An aspartate on a loop of the target, a DUF6146 family protein from Flavobacteriaceae, is ringed by polar side chains from the starting minibinder. Nearby runs a largely hydrophobic target strand. The structures here are computed, and so is every change in binding: nothing has been measured.

Target sequence: MKKWHWYLYMIFFGMMGCVAQTKTGADKSATKIENGKVTLSNPDLEYEVIIMDNGFERWFNTNRMPKGHYSIDYLENKNRRWVQQWNAKALQPNSGIDYTIDYNNQTHYGYEVNYMLYHYLLYYQRMNNLKLD

Starting binder: MLLLFRRPKKGKARIYIRSDETKKSFAFHIRKDGDKLSARVSVKDKEKGRYIDIEELKSLEEIKEFLEEHGVDEVFEIIKEALQ

Backbone model:
């Protein structure tokens, strides 16, 4: 009797836990690529980043991983680490990185933003023989 | 040319531009309040690892002239759109 009720609680509790993930709704992030200009946006956060790097669009079109290959959690974790190192290097003499990137570790910018930022940071490391790990 | 643009809030923009021609890197911190515009311009001192303020620009025309002088005038329309 008591063991049987305990099983029902475990099943119900486990299902509720699976539903309570970090992503809470429709992902409004977007990217746009046109004429060497790459725009990353999330309008719900008033977030907009524009990248013009003539080599990136061509590299991205050839080297990108398909969307969905990496999870949002993987991309966010990688971007948090890479941006932290990027911003630290931007403050160092002759590091090859001249500017910081706005990326708040507590903010969820959405899949499209993280996917494109990941590829830009990967591109930059490869083209400049840099490591952000 | 490398451009990184960020709009932290309406009427403000932070812009980083690297000129392929001169290899200089500039930072613009732009504020627009109605018809009043101010752009603080800095250049990266790569040996010190920091930006050094060099100019304050007060109009879109002054910004355009600065960009033309440094071979990066192609970004002017992006700056103009960002401030609308």
């Amino acid at each position: 009797m008591k063991k049987w009720h305990w099983y029902l609680y475990m099943i119900f509790f486990g299902m509720m836990g699976c539903v309570a993930q970090t992503k809470t709704g429709a992902d409004k992030s977007a990217t746009k690529i046109e004429n060497g200009k790459v725009t990353l946006s999330n309008p719900d956060l008033e977030y907009e980043v524009i990248i013009m790097d003539n080599g990136f669009e061509r590299w991205f079109n050839t080297n990108r991983m398909p969307k969905g290959h990496y999870s949002i959690d993987y991309l966010e974790n990688k971007n948090r680490r890479w941006v932290q190192q990027w911003n630290a290097k931007a403050l160092q003499p002759n590091s090859g990185i001249d500017y910081t990137i706005d990326y708040n570790n507590q903010t969820h910018y959405g899949y499209e933003v993280n996917y494109m930022l990941y590829h830009y940071l990967l591109y930059y490391q490869r083209m400049n023989n840099l490591k952000l790990d | 040319m490398l451009l990184l643009f960020r709009r932290p809030k309406k009427g403000k923009a932070r812009i980083y531009i690297r000129s392929d021609e001169t290899k200089k890197s500039f930072a613009f911190h732009i504020r627009k309040d109605g018809d009043k515009l101010s752009a603080r311009v800095s250049v990266k001192d790569k040996e010190k690892g920091r930006y050094i303020d060099i100019e304050e620009l007060k109009s879109l025309e002054e910004i355009k002239e600065f960009l033309e002088e440094h071979g990066v005038d192609e970004v002017f329309e992006i700056i103009k759109e960002a401030l609308q």

That aspartate is Asp98, and the binder's Ser25, Lys44, Lys46 and Tyr51 all reach it. The target strand runs from Tyr47 to Met52. Each candidate makes swaps in the binder and is compared with the current lead, initially the starting design.

The first candidate combines Y16S, K46F and E47V. Binder Tyr16 rests on target Tyr99, Lys46 forms a salt bridge with Asp98 and a backbone hydrogen bond with target Asn94, and Glu47 grazes the same loop. The set is predicted to be severely damaging. Phe46 lies against Asp98 without those polar links, the binder shifts, and its Lys44 and Tyr51 lose their hydrogen bonds to the target backbone. Unravelling this polar network is a likely cause, though no swap is tested alone.

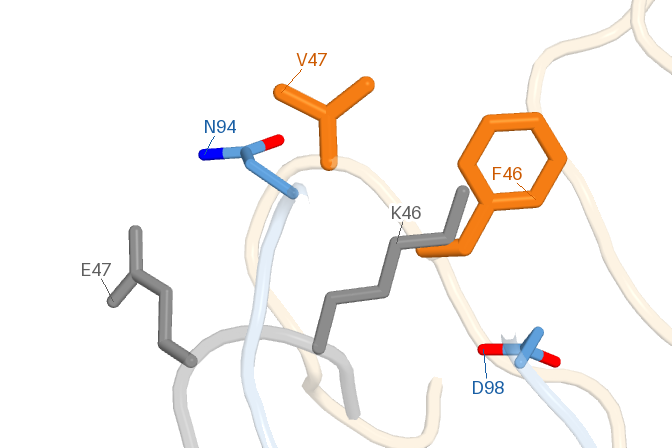
K46F and E47V near target Asn94 and Asp98, with old side chains gray, new ones orange and target residues blue. Throughout, dashed lines are the polar contacts of just the one model drawn; some don't hold up in repeat predictions, and the text doesn't count them.

K44Q comes with E47N. The binder's Lys44 hydrogen-bonds to the backbone of target Ala90 and Asp98, while Glu47 only brushes target Pro93 and Asn94. Together they are predicted to impair binding. Neither replacement keeps a steady contact, and binder Lys46 lets go of Asn94. Glutamine, shorter and uncharged, may be a poor substitute beside an aspartate.

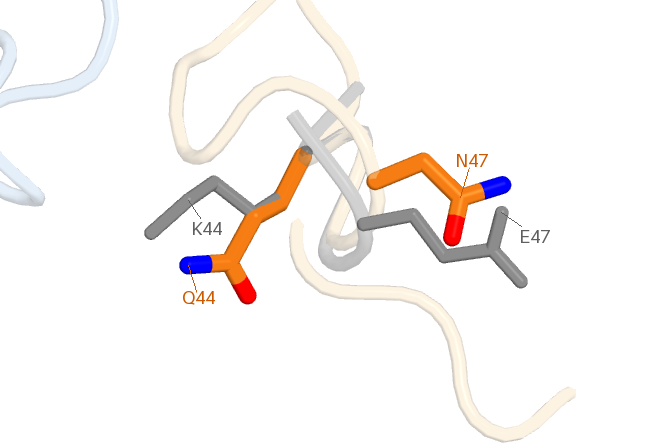
K44Q and E47N, with no target residue close enough to draw.

L4A and Y16F trim binder Leu4, which skims target Val49 and Ile50, and remove the hydroxyl from Tyr16, which sits against target Tyr99. The pair is predicted to be neutral. In a shifted pose, Ala4 forms a backbone hydrogen bond with Ile50 and Phe16 still meets Tyr99, suggesting that the hydroxyl is dispensable.

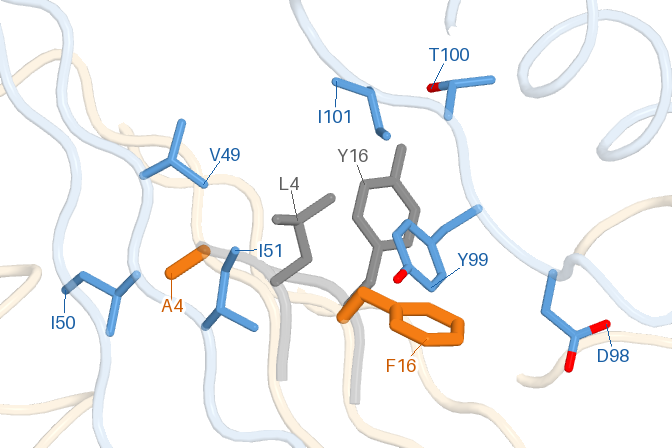
L4A and Y16F with target Val49 to Ile51 and Asp98 to Ile101.

F5H replaces a binder ring that has only glancing contact with target Glu48 and Val49. It is predicted to be tolerated, without a gain. The histidine nestles against target Val49, Ile101 and Asp102 and hydrogen-bonds to the Asp102 backbone. The cost of taking a polar ring out of water may cancel those additions.

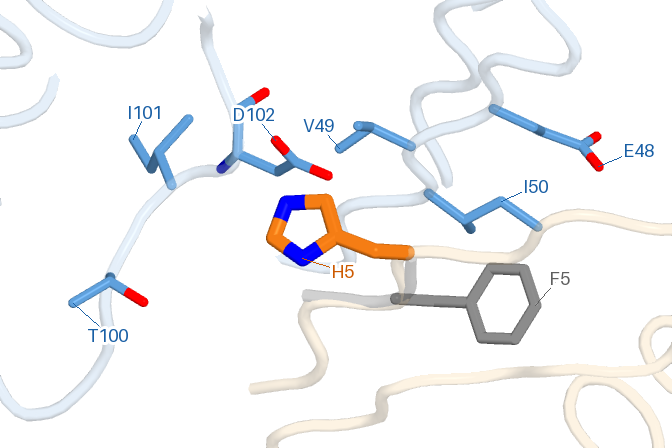
F5H among target Glu48 to Ile50 and Thr100 to Asp102.

Next come L2F and K44R. Binder Leu2 hovers near target Ile51 and Met52, and Lys44 holds the backbone of Ala90 and Asp98. Predicted binding is about unchanged, so the starting design stays. Phe2 lies on Met52 and pairs with its backbone, while Arg44 keeps the Ala90 bond and forms a salt bridge with Asp98. Unlike glutamine, arginine preserves the charge, which may be why it fits.

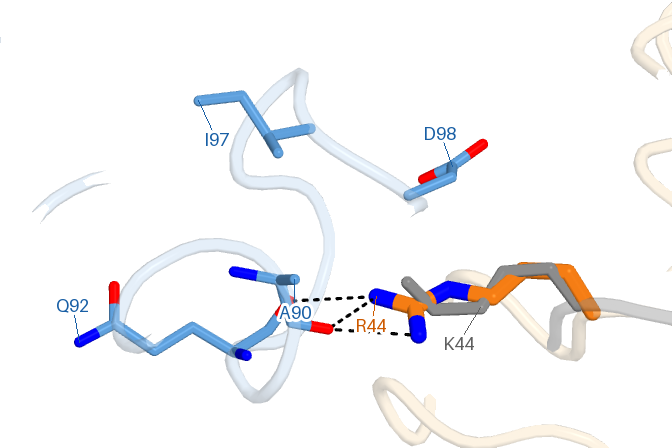
K44R beside target Ala90, Gln92, Ile97 and Asp98.

R7N, R14Q and E47K alter binder residues at the fringes of target Glu46, Asp102 and the Pro93 loop, respectively. The combination is predicted to be deleterious. Asn7 and Lys47 stay marginal, and Gln14 has no stable partner. These contacts explain little, but losing arginines near acidic residues could weaken longer-range attraction.

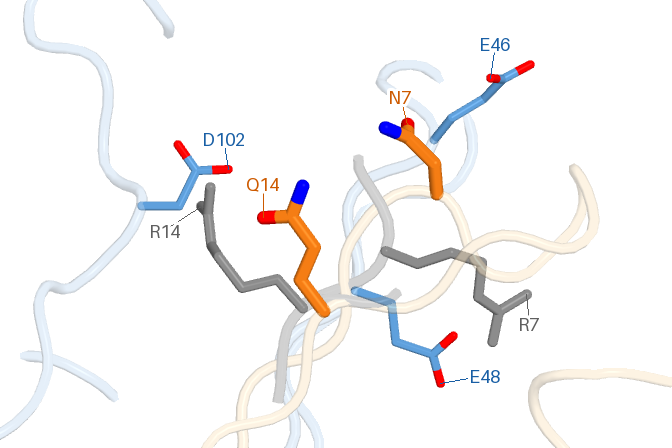
R7N and R14Q near target Glu46, Glu48 and Asp102.

L3V and R6W both fall in the binder's first strand, where Leu3 lightly touches target Ile50 and Ile51, and Arg6 brushes target Glu46 to Glu48. They are predicted to stabilize the complex, and this candidate becomes the current lead. The binder resettles with Val3 against target Ile51 and Tyr99, and Trp6 lying on Glu48 and bonded to its backbone. Valine favors extended strands, so closer strand pairing is plausible, though credit belongs to the pair.

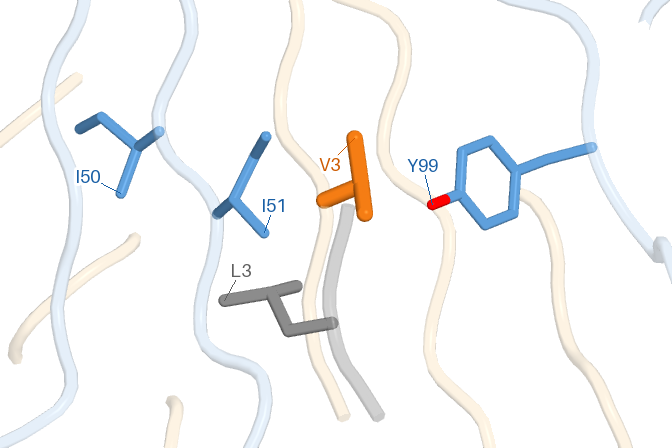
L3V with target Ile50, Ile51 and Tyr99.

In the current lead, binder Arg7 forms a salt bridge with target Asp102, whereas Arg40 and Ile52 make no lasting target contact. Applying R7V, R40Y and I52V is predicted to diminish binding. None of the new residues engages the target, and the pose moves. Binder Arg14 picks up Asp102, but this apparently cannot offset losing the Arg7 bridge and the packing of binder Met1 and Phe5.

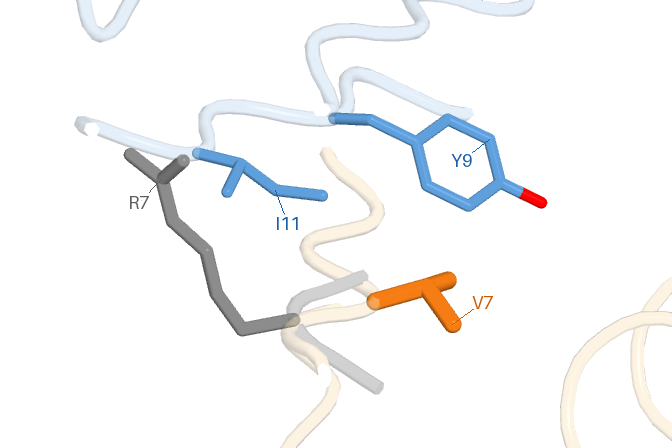
R7V with target Tyr9 and Ile11.

K9N, on its own, changes a binder loop lysine that holds target Glu46 through packing, a backbone hydrogen bond and a salt bridge. The swap is predicted to destabilize the complex. Asn9 retains only the packing, and binder Val3 slips off target Ile51. The lost polar grip probably matters in this pose.

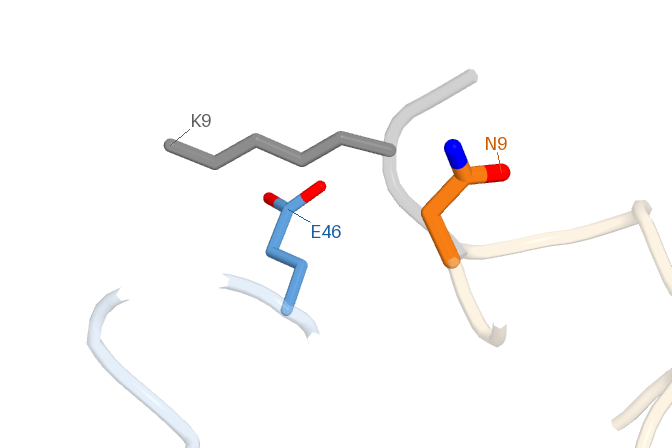
K9N next to target Glu46.

Another candidate carries R14Q, Y51W and D53E. Of these binder positions, only Tyr51 has a steady contact, a hydrogen bond to the Asp98 backbone. The trio is predicted to impair binding. Trp51 leans on target Tyr99 instead, and the binder shifts, loosening the start of its first strand. The bulkier ring may be displacing that strand.

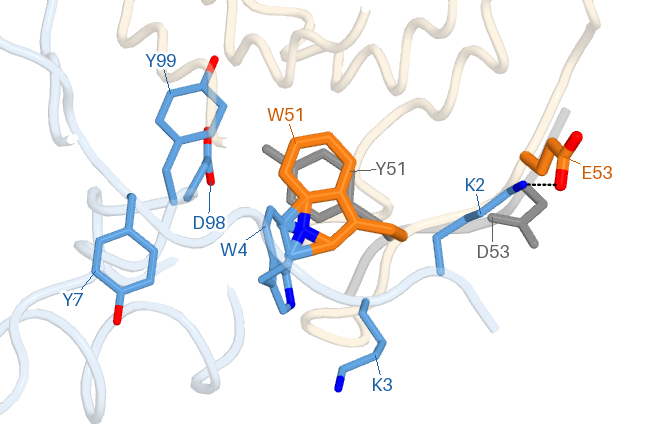
Y51W and D53E with target Asp98, Tyr99 and residues near the target's N-terminus.

W6R restores the original arginine, alongside S25T and I78T. Binder Trp6 lies on target Glu48, Ser25 hydrogen-bonds to Asp98, and helix residue Ile78 contacts target Lys37 and Met52. The result is predicted to be advantageous, and all three swaps are carried forward with Val3. Arg6 keeps the backbone pairing and adds a salt bridge to Glu48, while the threonines preserve their predecessors' contacts. Binder Leu2 and Val75 also settle onto Met52. Charge pairing is an appealing explanation, but it is not isolated.

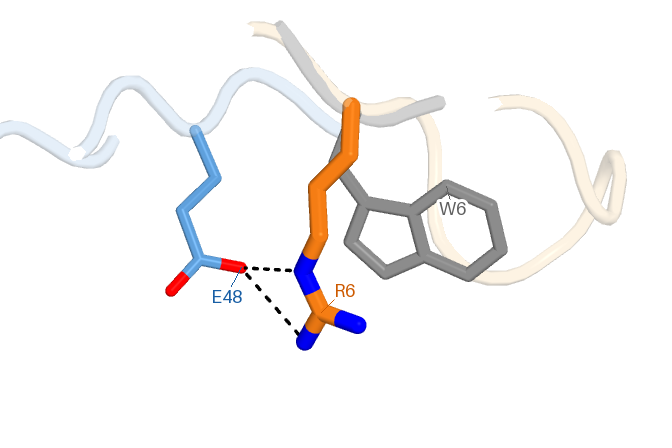
W6R beside target Glu48.

K58N changes a binder loop residue with no steady target partner. It is predicted to be neutral and is not kept. The asparagine stays off the interface too, which likely explains the indifference.

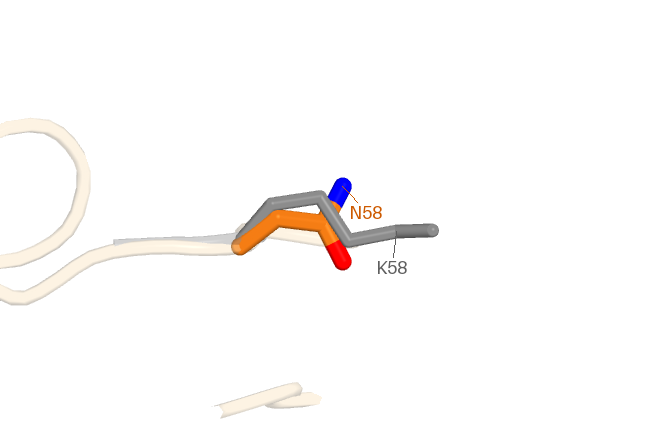
K58N, with no target residue within drawing range.

R18Q, G49F and V75A arrive together. Binder Arg18 grazes target Asp98 and Tyr124, Gly49 skirts target Ala90 to Pro93, and Val75 rests on Met52. This is predicted to diminish binding sharply. Phe49 presses on Pro93, Ala75 no longer reaches Met52, and binder Lys44 and Lys46 lose their backbone bonds to Asp98 and Asn94. Crowding at the loop and lost hydrophobic packing could each contribute.

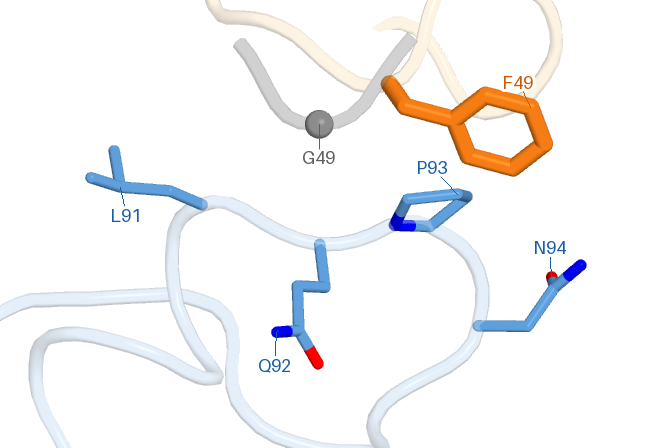
G49F against target Leu91 to Asn94.

V75Y alone puts an aromatic ring in place of the binder valine touching target Met52. It is predicted to boost binding and gives the new current lead. Tyr75 keeps that contact, and binder Phe5 now reaches target Tyr99. Methionine sits well against aromatic rings, and the broader side chain probably covers it better.

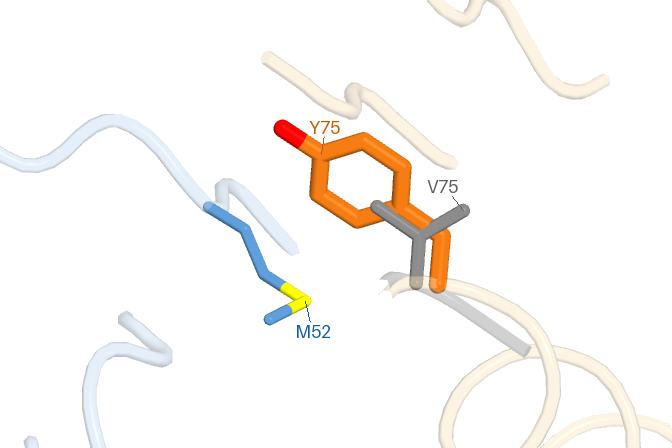
V75Y beside target Met52.

R6M and Y51H change the binder arginine that bridges to target Glu48 and the tyrosine bonded to the Asp98 backbone. The pair is predicted to be deleterious. Met6 keeps its packing and backbone pairing but cannot form the salt bridge. His51 maintains its hydrogen bond, though binder Arg14 and Lys44 lose theirs to the backbone of target Thr100 and Asp98. The missing charge is one likely contributor.

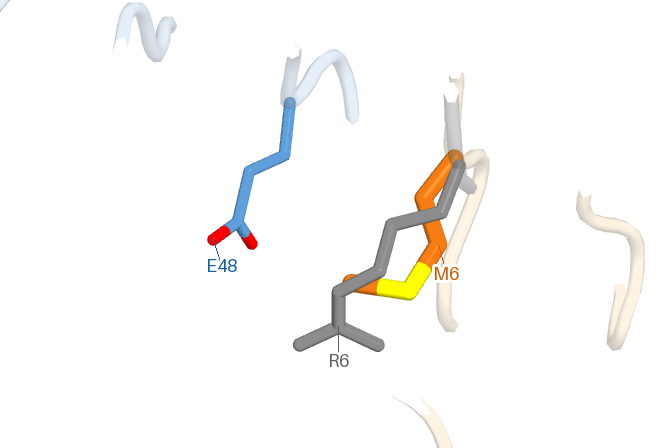
R6M next to target Glu48.

L2I exchanges binder Leu2, which lies on target Met52 and pairs with its backbone, for an isomer. This is predicted to impair binding. Ile2 makes the same contacts, so they offer no explanation. Branching close to the backbone may fit less well, a feature that leucine and the earlier phenylalanine both lack.

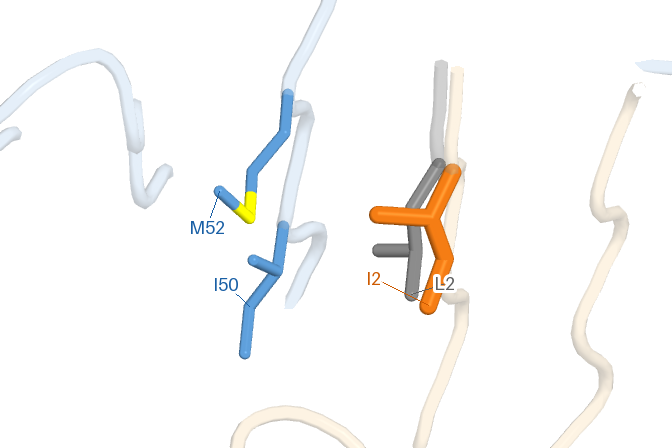
L2I with target Ile50 and Met52.

K9N returns, now with Y16I. In this lead, binder Lys9 touches and hydrogen-bonds to target Glu46 without a salt bridge, and Tyr16 rests on target Tyr99. The swaps are predicted to be tolerated but no better, so the lead stands. Asn9 hydrogen-bonds to Glu46, Ile16 still meets Tyr99, and binder Arg14 replaces Arg7 at target Asp102. With no Lys9 bridge to lose, asparagine may cost less than before, although Y16I could be compensating.

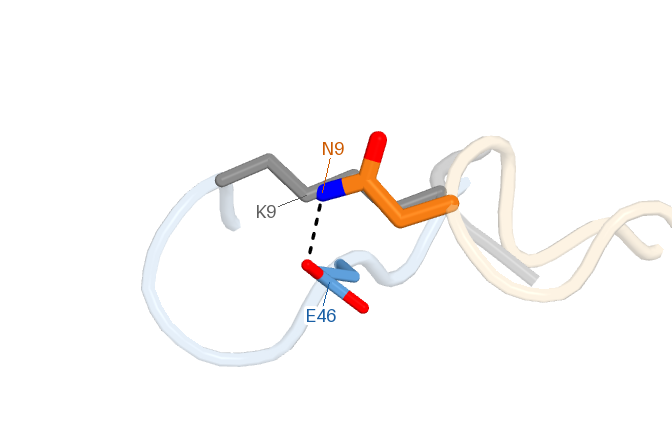
K9N alongside target Glu46.

The best design overall is the V75Y candidate, which also carries L3V, S25T and I78T. It is predicted to bind far better than the starting design, with a confidently modelled interface.

Final binder: MLVLFRRPKKGKARIYIRSDETKKTFAFHIRKDGDKLSARVSVKDKEKGRYIDIEELKSLEEIKEFLEEHGVDEYFETIKEALQ

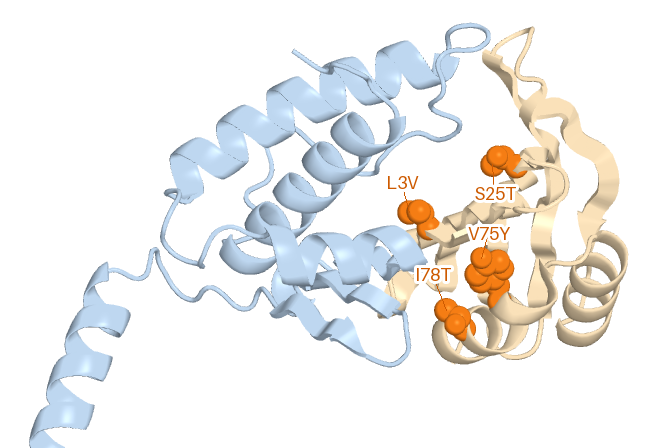
The final complex, with the target pale blue, the binder pale orange and side chains that differ from the start as orange spheres.

For this target, the predictions favor a binder strand paired through Leu2, Leu4 and Arg6 with the backbone of target Met52, Ile50 and Glu48. Hydrophobic side chains suit its beginning, with leucine preferred to isoleucine at position 2 and Val3 against target Ile51 and Tyr99. Positive charges suit its far end, where binder Arg6, Arg7 and Lys9 face target Glu48, Asp102 and Glu46. On the binder's helix, tyrosine at position 75 is favored over valine for covering Met52, and binder position 16 appears to accept aromatic or aliphatic groups against Tyr99.

Around target Asp98, the models favor positive side chains at binder positions 44 and 46, a small hydroxyl-bearing residue at 25 and tyrosine at 51. They caution against removing those charges, adding bulk at binder positions 49 or 51, or shrinking position 75, though each of these warnings comes from swaps made in combination.